The target is a LysM peptidoglycan-binding domain-containing protein from Saprospiraceae.

Target sequence: MTHTPNREVTVTIADGNPTSKNSNAFQYHQIEKGDTLYNLSKKYNTSVDSIKTINNLGDEGIKIGQTIRIQ

Starting antibody Fv, numbered sequentially along each chain: VH: QVQLVQSGAEVKKPGSSVKVSCKASGGTLRIKDISWVRQAPGQGLEWMGGIIPKYDVTNYAQKFQGRVTITADESSAYMELSSLRSEDTAVYYCATLAIDGDDEDKDYWGQGTLVTVSS VL: DIQMTQSPSTLSASVGDRVTITCRASQNVYSYLAWYQQKPGKAPNLLIYKASTLHTGVPSRFSGSGSGTEFTLTISSLQPDDLATYYCQQYNFDITFGQGTKVEVK

This is the structural model for those sequences.
Amino acid sequence: MTHTPNREVTVTIADGNPTSKNSNAFQYHQIEKGDTLYNLSKKYNTSVDSIKTINNLGDEGIKIGQTIRIQ
Amino acid sequence: QVQLVQSGAEVKKPGSSVKVSCKASGGTLRIKDISWVRQAPGQGLEWMGGIIPKYDVTNYAQKFQGRVTITADESSAYMELSSLRSEDTAVYYCATLAIDGDDEDKDYWGQGTLVTVSS
Amino acid sequence: DIQMTQSPSTLSASVGDRVTITCRASQNVYSYLAWYQQKPGKAPNLLIYKASTLHTGVPSRFSGSGSGTEFTLTISSLQPDDLATYYCQQYNFDITFGQGTKVEVK
């Protein structure tokens, strides 16, 4: 993990593709016990599908310690 | 193993409020998402809203927005419904509904709380 | 709100029959769909989540299929213990239940 993303931390990464609300920044979340795609979708005001699609998640979902991109 | 234990049945007058409690045992609610689901006599299940105690985030079904307030502390969740009407007569459940996550974290339901609204 | 519409509303079948219940979503819910069983006077019990994953302890005669906006719950061989009302639930965005399907024995 080359970034120091933490719970509820926003990390800015320039990607050159302004497809998000904040074109120069991504928001990340490190998965903790009790996190689900549903409860993260409510925490970040988005949908389960949006989070899954952004991260190319398979059927297994999320694992504790994993860092996922929210937006 | 989590058990959800709800407060007892209530009889209320129209225009009043009711607050139903839901206590988790065997764990803390900080790990569990809690939803409130009601069922009027002879009717289907109706999601009212939920709380994510870990993040202190609430969300409500549009039908109940403005009348329902869901809160939680370390071990309990609460649902308050205001401006009661006779059509609010129902059994009110707290539950951990199917969502993403581990299989063992799903399908805990309180015993239900009957709220009767009568004039 | 995402609306969930079940069909049929009531279904009569004999023990041993294959039973199929459908659930349609007003918008794409992908695979974020669950099925519950409720017997009179009891809280619901989870049967299936993620459209097709059986919850621990659920008999293998129950199966789920579908994605997007159309989903099916199948009971391969109806047993007396399966007489209940069945509900679908989406969890892609908020939570919405279908109106229920009551299964009765002929």

All structures and binding effects here are computed predictions, and none has been measured experimentally.

## Light-chain Tyr32→Val

Tyr32, in CDR-L1, lies against Val48, Asp49 and Lys52 on a target helix. With valine here, predicted affinity increases, and this mutant becomes the current lead.

Valine still touches Val48 and Asp49 but no longer reaches Lys52. Light-chain Asn92 gains a hydrogen bond to the target's Val48 backbone, while heavy-chain Asn59 loses contact with target Lys42. A compact side chain may let the neighbouring loop settle better against the helix.

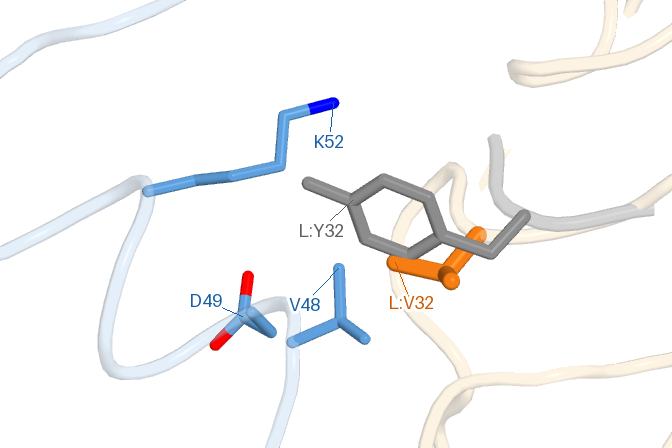
Light-chain Tyr32→Val, with the old side chain gray, the new one orange, and target Val48, Asp49 and Lys52 blue. Throughout, dashed lines are the polar contacts of just the one model drawn; the text counts only contacts that most of the models share.

## Heavy-chain Arg30→Gly

Arg30, in CDR-H1, has no lasting contact with the target. Removing its side chain leaves predicted affinity about the same, so the lead stands. Glycine makes no steady contact either, which suggests that the arginine contributes little.

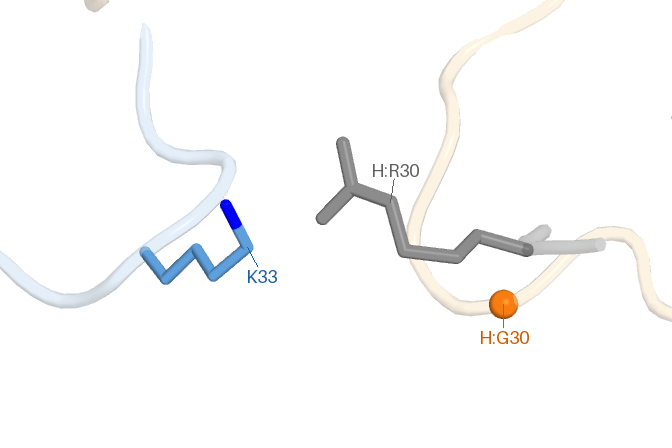
Heavy-chain Arg30→Gly, shown with target Lys33.

## Heavy-chain Tyr55→Ile

Tyr55, in CDR-H2, hydrogen-bonds to target His29 and Asp35 and rests against His29, Leu40 and Lys43. Isoleucine is predicted to destabilize the complex severely.

Only the Lys43 contact survives, and light-chain Asn92 also loses its backbone-to-backbone bond with target Val48. This site probably needs both the reach of the ring and its hydroxyl, and isoleucine offers neither.

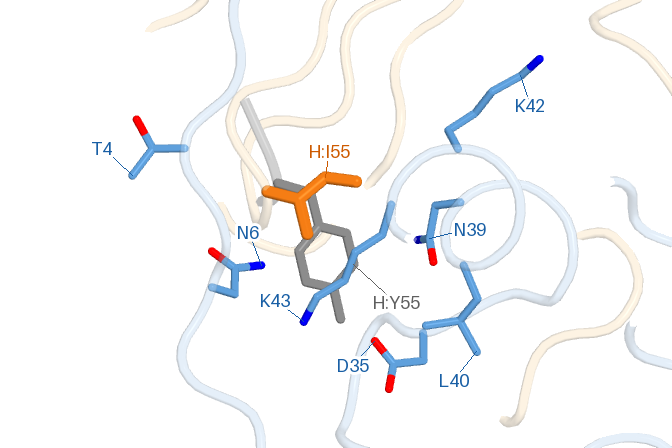
Heavy-chain Tyr55→Ile among target residues including Asp35, Asn39, Leu40 and Lys43.

## Heavy-chain Arg30→Tyr

This mutant puts an aromatic ring in place of the same unengaged CDR-H1 arginine. The modelled interaction is essentially unchanged. Tyrosine finds no steady partner, so with small and large replacements behaving alike, the position appears to lie outside the working interface.

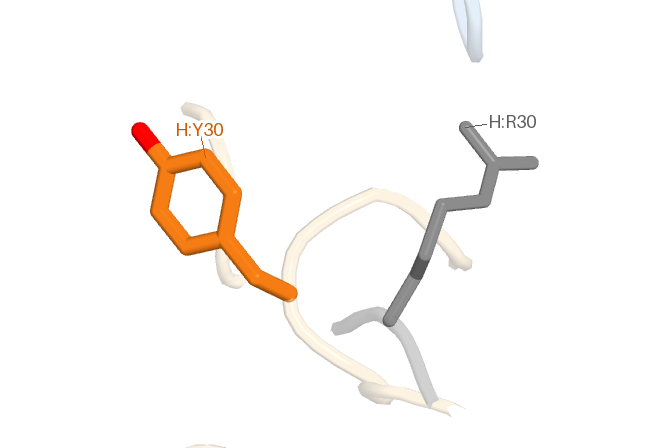
Heavy-chain Arg30→Tyr, with the old binder overlaid on the new pose and no target residue near enough to draw.

## Heavy-chain Asp100→Ser

Asp100, in CDR-H3, leans on target Leu37. Serine is computed to be about neutral and is not kept. It only grazes target Thr36, so the aspartate's charge and its Leu37 contact seem to be worth little.

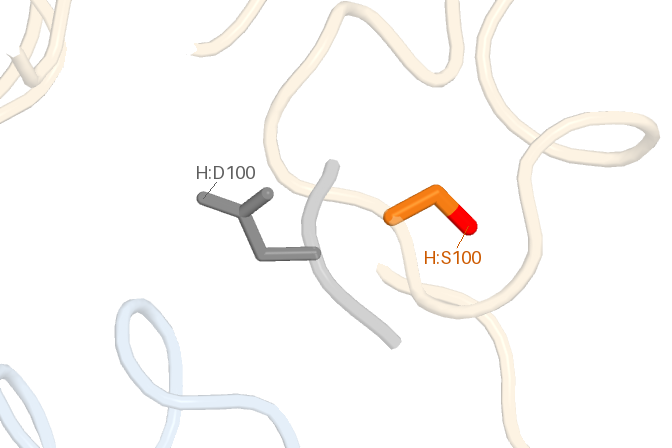
Heavy-chain Asp100→Ser, with the old binder overlaid on the new pose and no target residue within drawing range.

## Heavy-chain Lys54→Leu + Gly101→Asn + light-chain Asn92→Asp

Lys54, in CDR-H2, forms salt bridges with target Glu32 and Asp35 and hydrogen-bonds to the Lys33 backbone. Gly101, in CDR-H3, brushes target Asp35 and Thr36, while Asn92, in CDR-L3, bonds to the target backbone at Val48 and Asp49. Together, the mutations are expected to reduce affinity sharply.

Leu54 merely rests on target Gly34. Asn101 adds a bond to the target's Asp35 backbone and touches Ile62, and Asp92 preserves the asparagine's contacts. Plausible costs are a side chain with no polar group facing an acidic loop, and a new negative charge beside target Asp49, but this mutant cannot separate them.

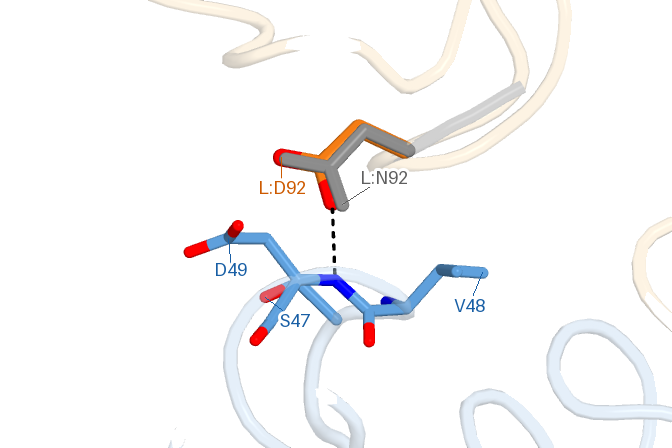
Light-chain Asn92→Asp beside target Ser47, Val48 and Asp49.

## Heavy-chain Tyr55→Leu + Val57→Thr + Asp100→Leu

Tyr55 occupies the site formed by target His29, Asp35, Leu40 and Lys43. Its CDR-H2 neighbour Val57 touches target Lys42, and Asp100 touches target Leu37. The modelled interaction gets much weaker.

No reliable binding geometry emerges, so the new contacts are unknown. The earlier isoleucine result makes the loss of Tyr55 a likely contributor, though the other mutations may also matter.

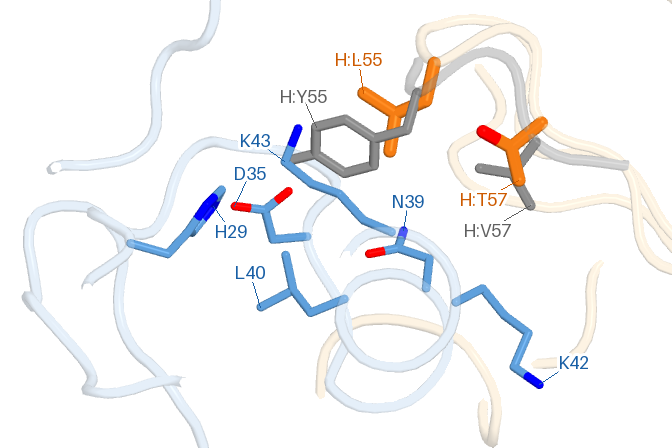
Heavy-chain Tyr55→Leu + Val57→Thr laid onto the earlier pose, with target residues including His29, Asp35, Lys42 and Lys43.

## Heavy-chain Asp100→Glu

Here the aspartate resting on target Leu37 grows by one methylene and keeps its charge. The mutation is predicted to stabilize the complex and joins light-chain Val32 in the current lead.

Glu100 forms a salt bridge with target Lys52, lies against both Lys52 and Leu37, and makes a backbone-to-backbone hydrogen bond with Leu37. Heavy-chain Lys54 also gains packing against target Glu32. The extra length apparently brings the carboxylate within reach of Lys52, which would explain why exchanging the shorter aspartate for serine matters so little.

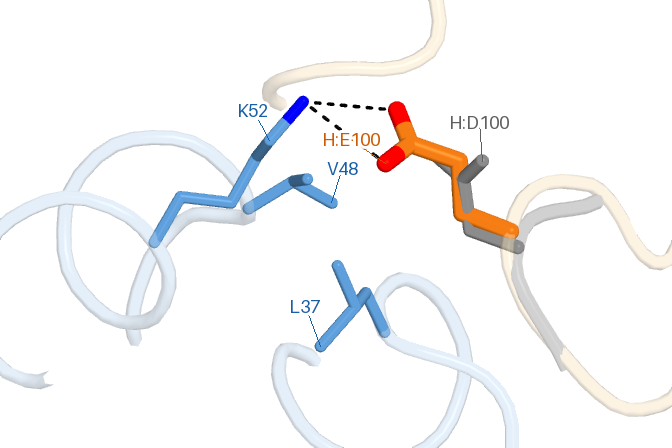
Heavy-chain Asp100→Glu with target Leu37, Val48 and Lys52.

## Heavy-chain Glu100→Asp + light-chain Val32→Tyr + Asp94→Pro

Glu100 engages target Leu37 and Lys52, Val32 touches target Val48 and Asp49, and Asp94 in CDR-L3 pairs with target Lys42. Predicted affinity decreases steeply when all three change.

The binder cannot be placed with confidence, so contacts offer no explanation. Undoing both earlier gains probably hurts, and proline may also restrict the shape of CDR-L3.

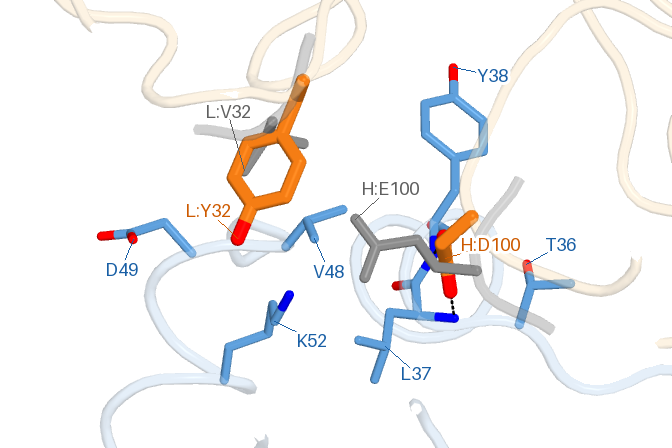
Heavy-chain Glu100→Asp + light-chain Val32→Tyr, with target residues including Leu37, Val48, Asp49 and Lys52.

## Heavy-chain Lys54→Tyr

Lys54 holds the target's acidic loop through Glu32, Asp35 and the Lys33 backbone. Tyrosine is expected to leave affinity about where it is, and lysine stays.

The tyrosine lies against Glu32 and hydrogen-bonds to it, while heavy-chain Asp33 loses its bond to target Asn39. The salt bridges thus look replaceable, perhaps because tyrosine, unlike leucine, can still offer the loop a polar partner.

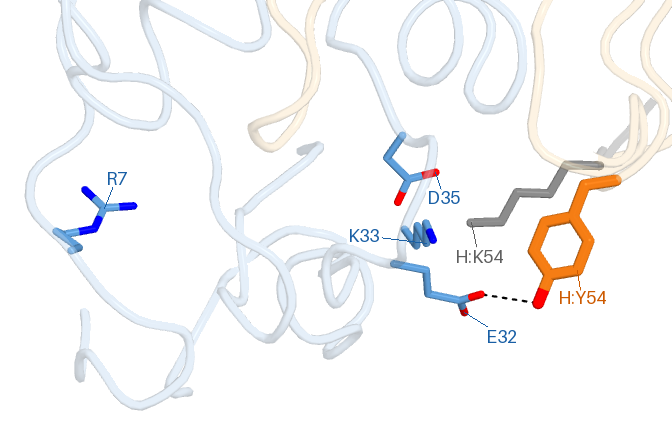
Heavy-chain Lys54→Tyr with target Arg7, Glu32, Lys33 and Asp35.

## Heavy-chain Ile31→Gly + Asp33→Asn + light-chain Tyr91→Ile

In CDR-H1, Ile31 touches target Lys33 and Asp33 hydrogen-bonds to target Asn39. Tyr91, in CDR-L3, skims target Tyr38 and Val48. This combination is computed to be highly unfavorable.

The resulting pose is too uncertain to interpret. Removing bulk from two loops could disturb their support, but no single mutation can be blamed.

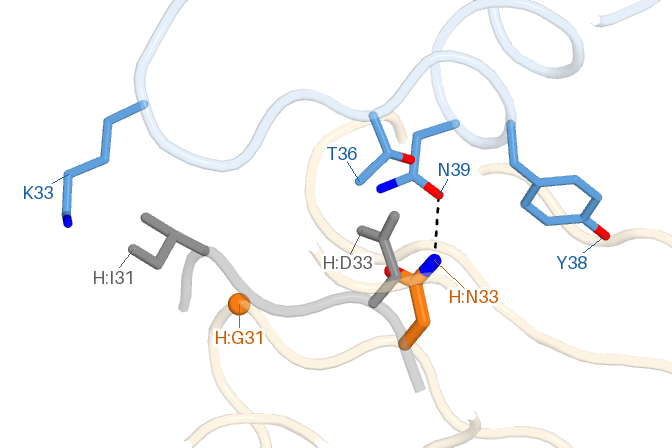
Heavy-chain Ile31→Gly + Asp33→Asn with target Lys33, Thr36, Tyr38 and Asn39.

## Heavy-chain Tyr55→Val + light-chain Tyr30→Lys + Asp94→Gln

Tyr55 bonds to target His29 and Asp35, Tyr30 in CDR-L1 rests on target Asp49, and Asp94 pairs with target Lys42. The mutant is predicted to destabilize the complex greatly.

Val55 reaches only target Lys43. Lys30 still touches Asp49, but Gln94 just brushes target Tyr38 and Lys42. Light-chain Asn92 loses a hydrogen bond and packing with Asp49, while light-chain Phe93 gains contact with target Ser47. Valine repeats the losses seen with isoleucine, making position 55 the main suspect, although it is not isolated here.

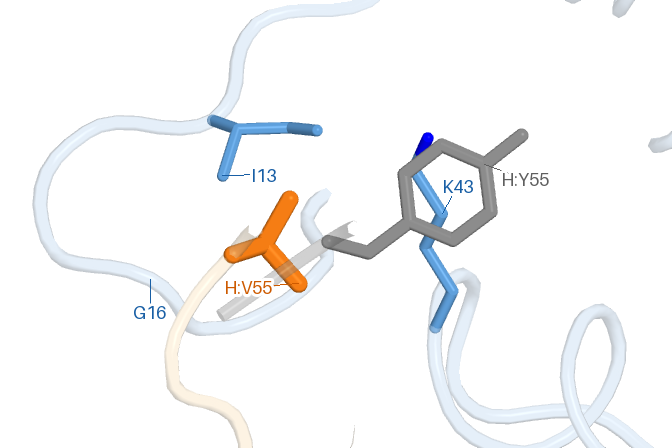
Heavy-chain Tyr55→Val, with the old binder overlaid on the new pose, and target Ile13, Gly16 and Lys43.

## Heavy-chain Glu100→Asp + light-chain Val32→Tyr + Asp94→Glu

Glu100, which pairs with target Lys52, and Val32, beside target Val48 and Asp49, revert again. This time Asp94, the partner of target Lys42, stays acidic. The modelled interaction gets far weaker.

The binder shifts position. Asp100 contacts target Thr36 and Leu37 without the Lys52 salt bridge, Tyr32 touches only Lys52, and Glu94 has no steady partner. Heavy-chain Ile31 and Lys54 lose packing, and light-chain Asn92 loses a bond to Val48. The two reversions, shared with the proline mutant, are a plausible common cause.

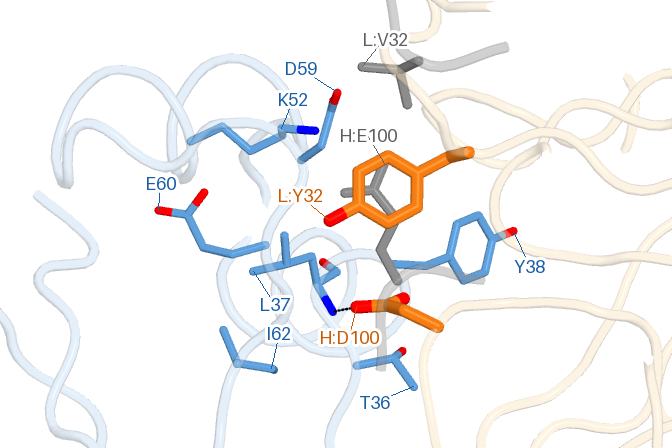
Heavy-chain Glu100→Asp + light-chain Val32→Tyr, with target residues including Thr36, Leu37, Tyr38 and Lys52.

## Light-chain Tyr91→Glu

Tyr91 makes only glancing contact with target Tyr38 and Val48. Glutamate is expected to reduce affinity.

Although Glu91 lies against Tyr38, light-chain Val32 loses its contact with target Asp49, and light-chain Asn92 loses a bond to the Val48 backbone. The ring may brace these neighbours, and a charge probably suits this fairly hydrophobic spot poorly.

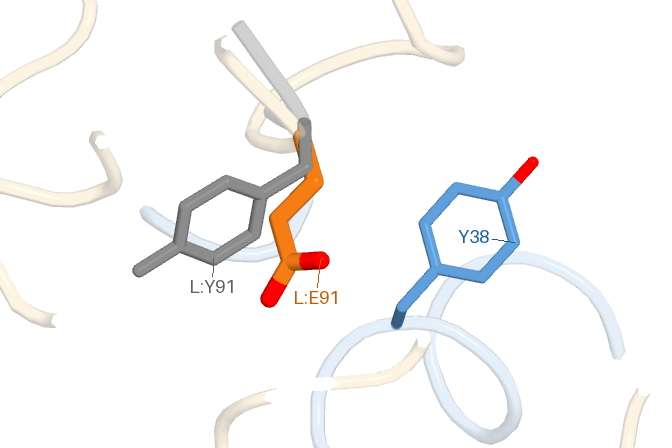
Light-chain Tyr91→Glu beside target Tyr38.

## Light-chain Ile95→Leu

Ile95, in CDR-L3, sits against target Tyr38. Predicted affinity hardly moves with leucine, and isoleucine is retained. Leucine meets the same ring, suggesting that either branching pattern supplies enough hydrophobic surface.

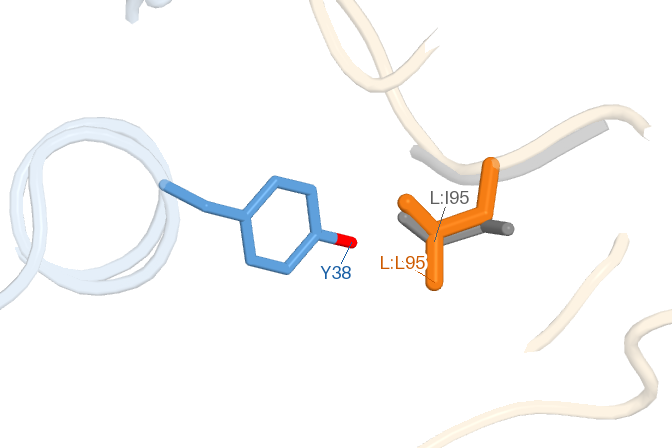
Light-chain Ile95→Leu beside target Tyr38.

## Light-chain Asp94→Glu

The aspartate that pairs with target Lys42 is now lengthened on its own. The change is computed to be roughly neutral and is not carried forward.

Glu94 scarcely reaches Lys42. Light-chain Phe93 picks up target Ser47, and heavy-chain Ile31 lets go of target Lys33. This salt bridge seems dispensable, which further implicates the reversions in the earlier mutant containing Glu94.

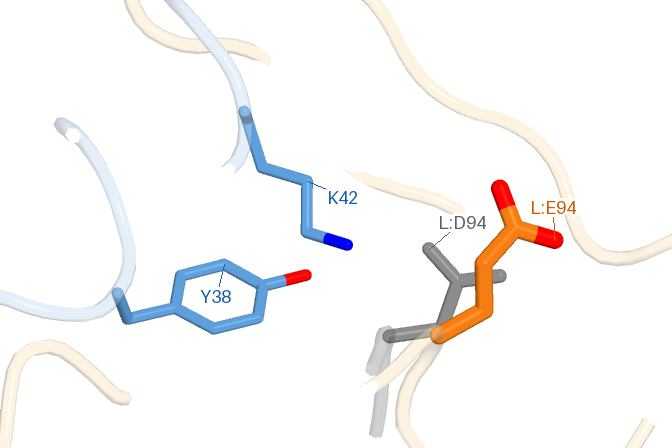
Light-chain Asp94→Glu with target Tyr38 and Lys42.

## Heavy-chain Ile99→Gly + Lys106→Ile + light-chain Asp94→Phe

In CDR-H3, Ile99 lightly touches target Thr36, Leu37 and Tyr38, and Lys106 has no steady contact. Asp94 pairs with target Lys42. The combination is expected to enhance affinity and becomes the current lead.

The pose shifts, and Gly99 forms backbone-to-backbone hydrogen bonds with Leu37 and Tyr38. Heavy-chain Asp102 gains a bond to the target's Ile64 backbone, and heavy-chain Glu104 meets Thr36. Ile106 remains unengaged, and Phe94 only grazes Tyr38 and Lys42. Heavy-chain Ile31, Lys54 and Tyr55 lose packing against target Lys33, Glu32 and His29, respectively.

Removing the side chain at 99 may let the CDR-H3 backbone approach the start of the target helix, but none of these mutations is tested alone, so the credit belongs to the set.

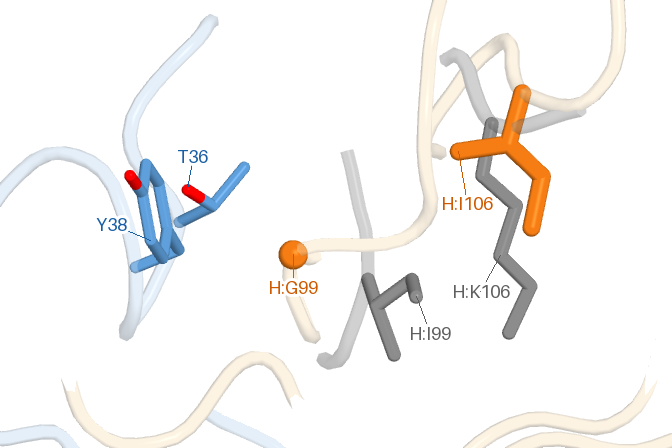
Heavy-chain Ile99→Gly + Lys106→Ile with target Thr36 and Tyr38.

## The resulting design

The best design combines heavy-chain Ile99→Gly + Asp100→Glu + Lys106→Ile with light-chain Tyr32→Val + Asp94→Phe. Its modelled interaction is far stronger than that of the starting antibody, and its interface is predicted with confidence.

Final sequence: VH: QVQLVQSGAEVKKPGSSVKVSCKASGGTLRIKDISWVRQAPGQGLEWMGGIIPKYDVTNYAQKFQGRVTITADESSAYMELSSLRSEDTAVYYCATLAGEGDDEDIDYWGQGTLVTVSS VL: DIQMTQSPSTLSASVGDRVTITCRASQNVYSVLAWYQQKPGKAPNLLIYKASTLHTGVPSRFSGSGSGTEFTLTISSLQPDDLATYYCQQYNFFITFGQGTKVEVK

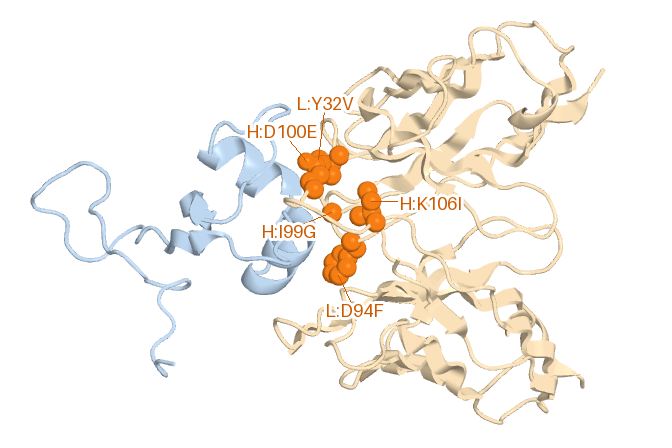
The whole final complex, with the target pale blue, the binder pale orange and side chains that differ from the start as orange spheres.

In the heavy chain, the predictions favor tyrosine at 55, bonding to target His29 and Asp35, and an acid at 100 long enough to reach target Lys52. Position 54 accepts lysine or tyrosine, both polar partners for target Glu32. Glycine at 99 is favored in combination with its accompanying mutations, while position 30 appears permissive. Asp33, Ile52, Val57 and Asn59 cover the target's Tyr38, Asn39 and Lys42, though their individual contributions are untested.

In the light chain, the predictions favor compact valine at 32 against target Val48, Asn92 bonding to the target backbone at Val48 and Asp49, and isoleucine or leucine at 95 against target Tyr38. Position 94 does not need its salt bridge. They argue against aliphatic replacements for heavy-chain Tyr55, shortening heavy-chain Glu100, and putting an acid in place of light-chain Tyr91, even though that ring makes little direct contact with the target.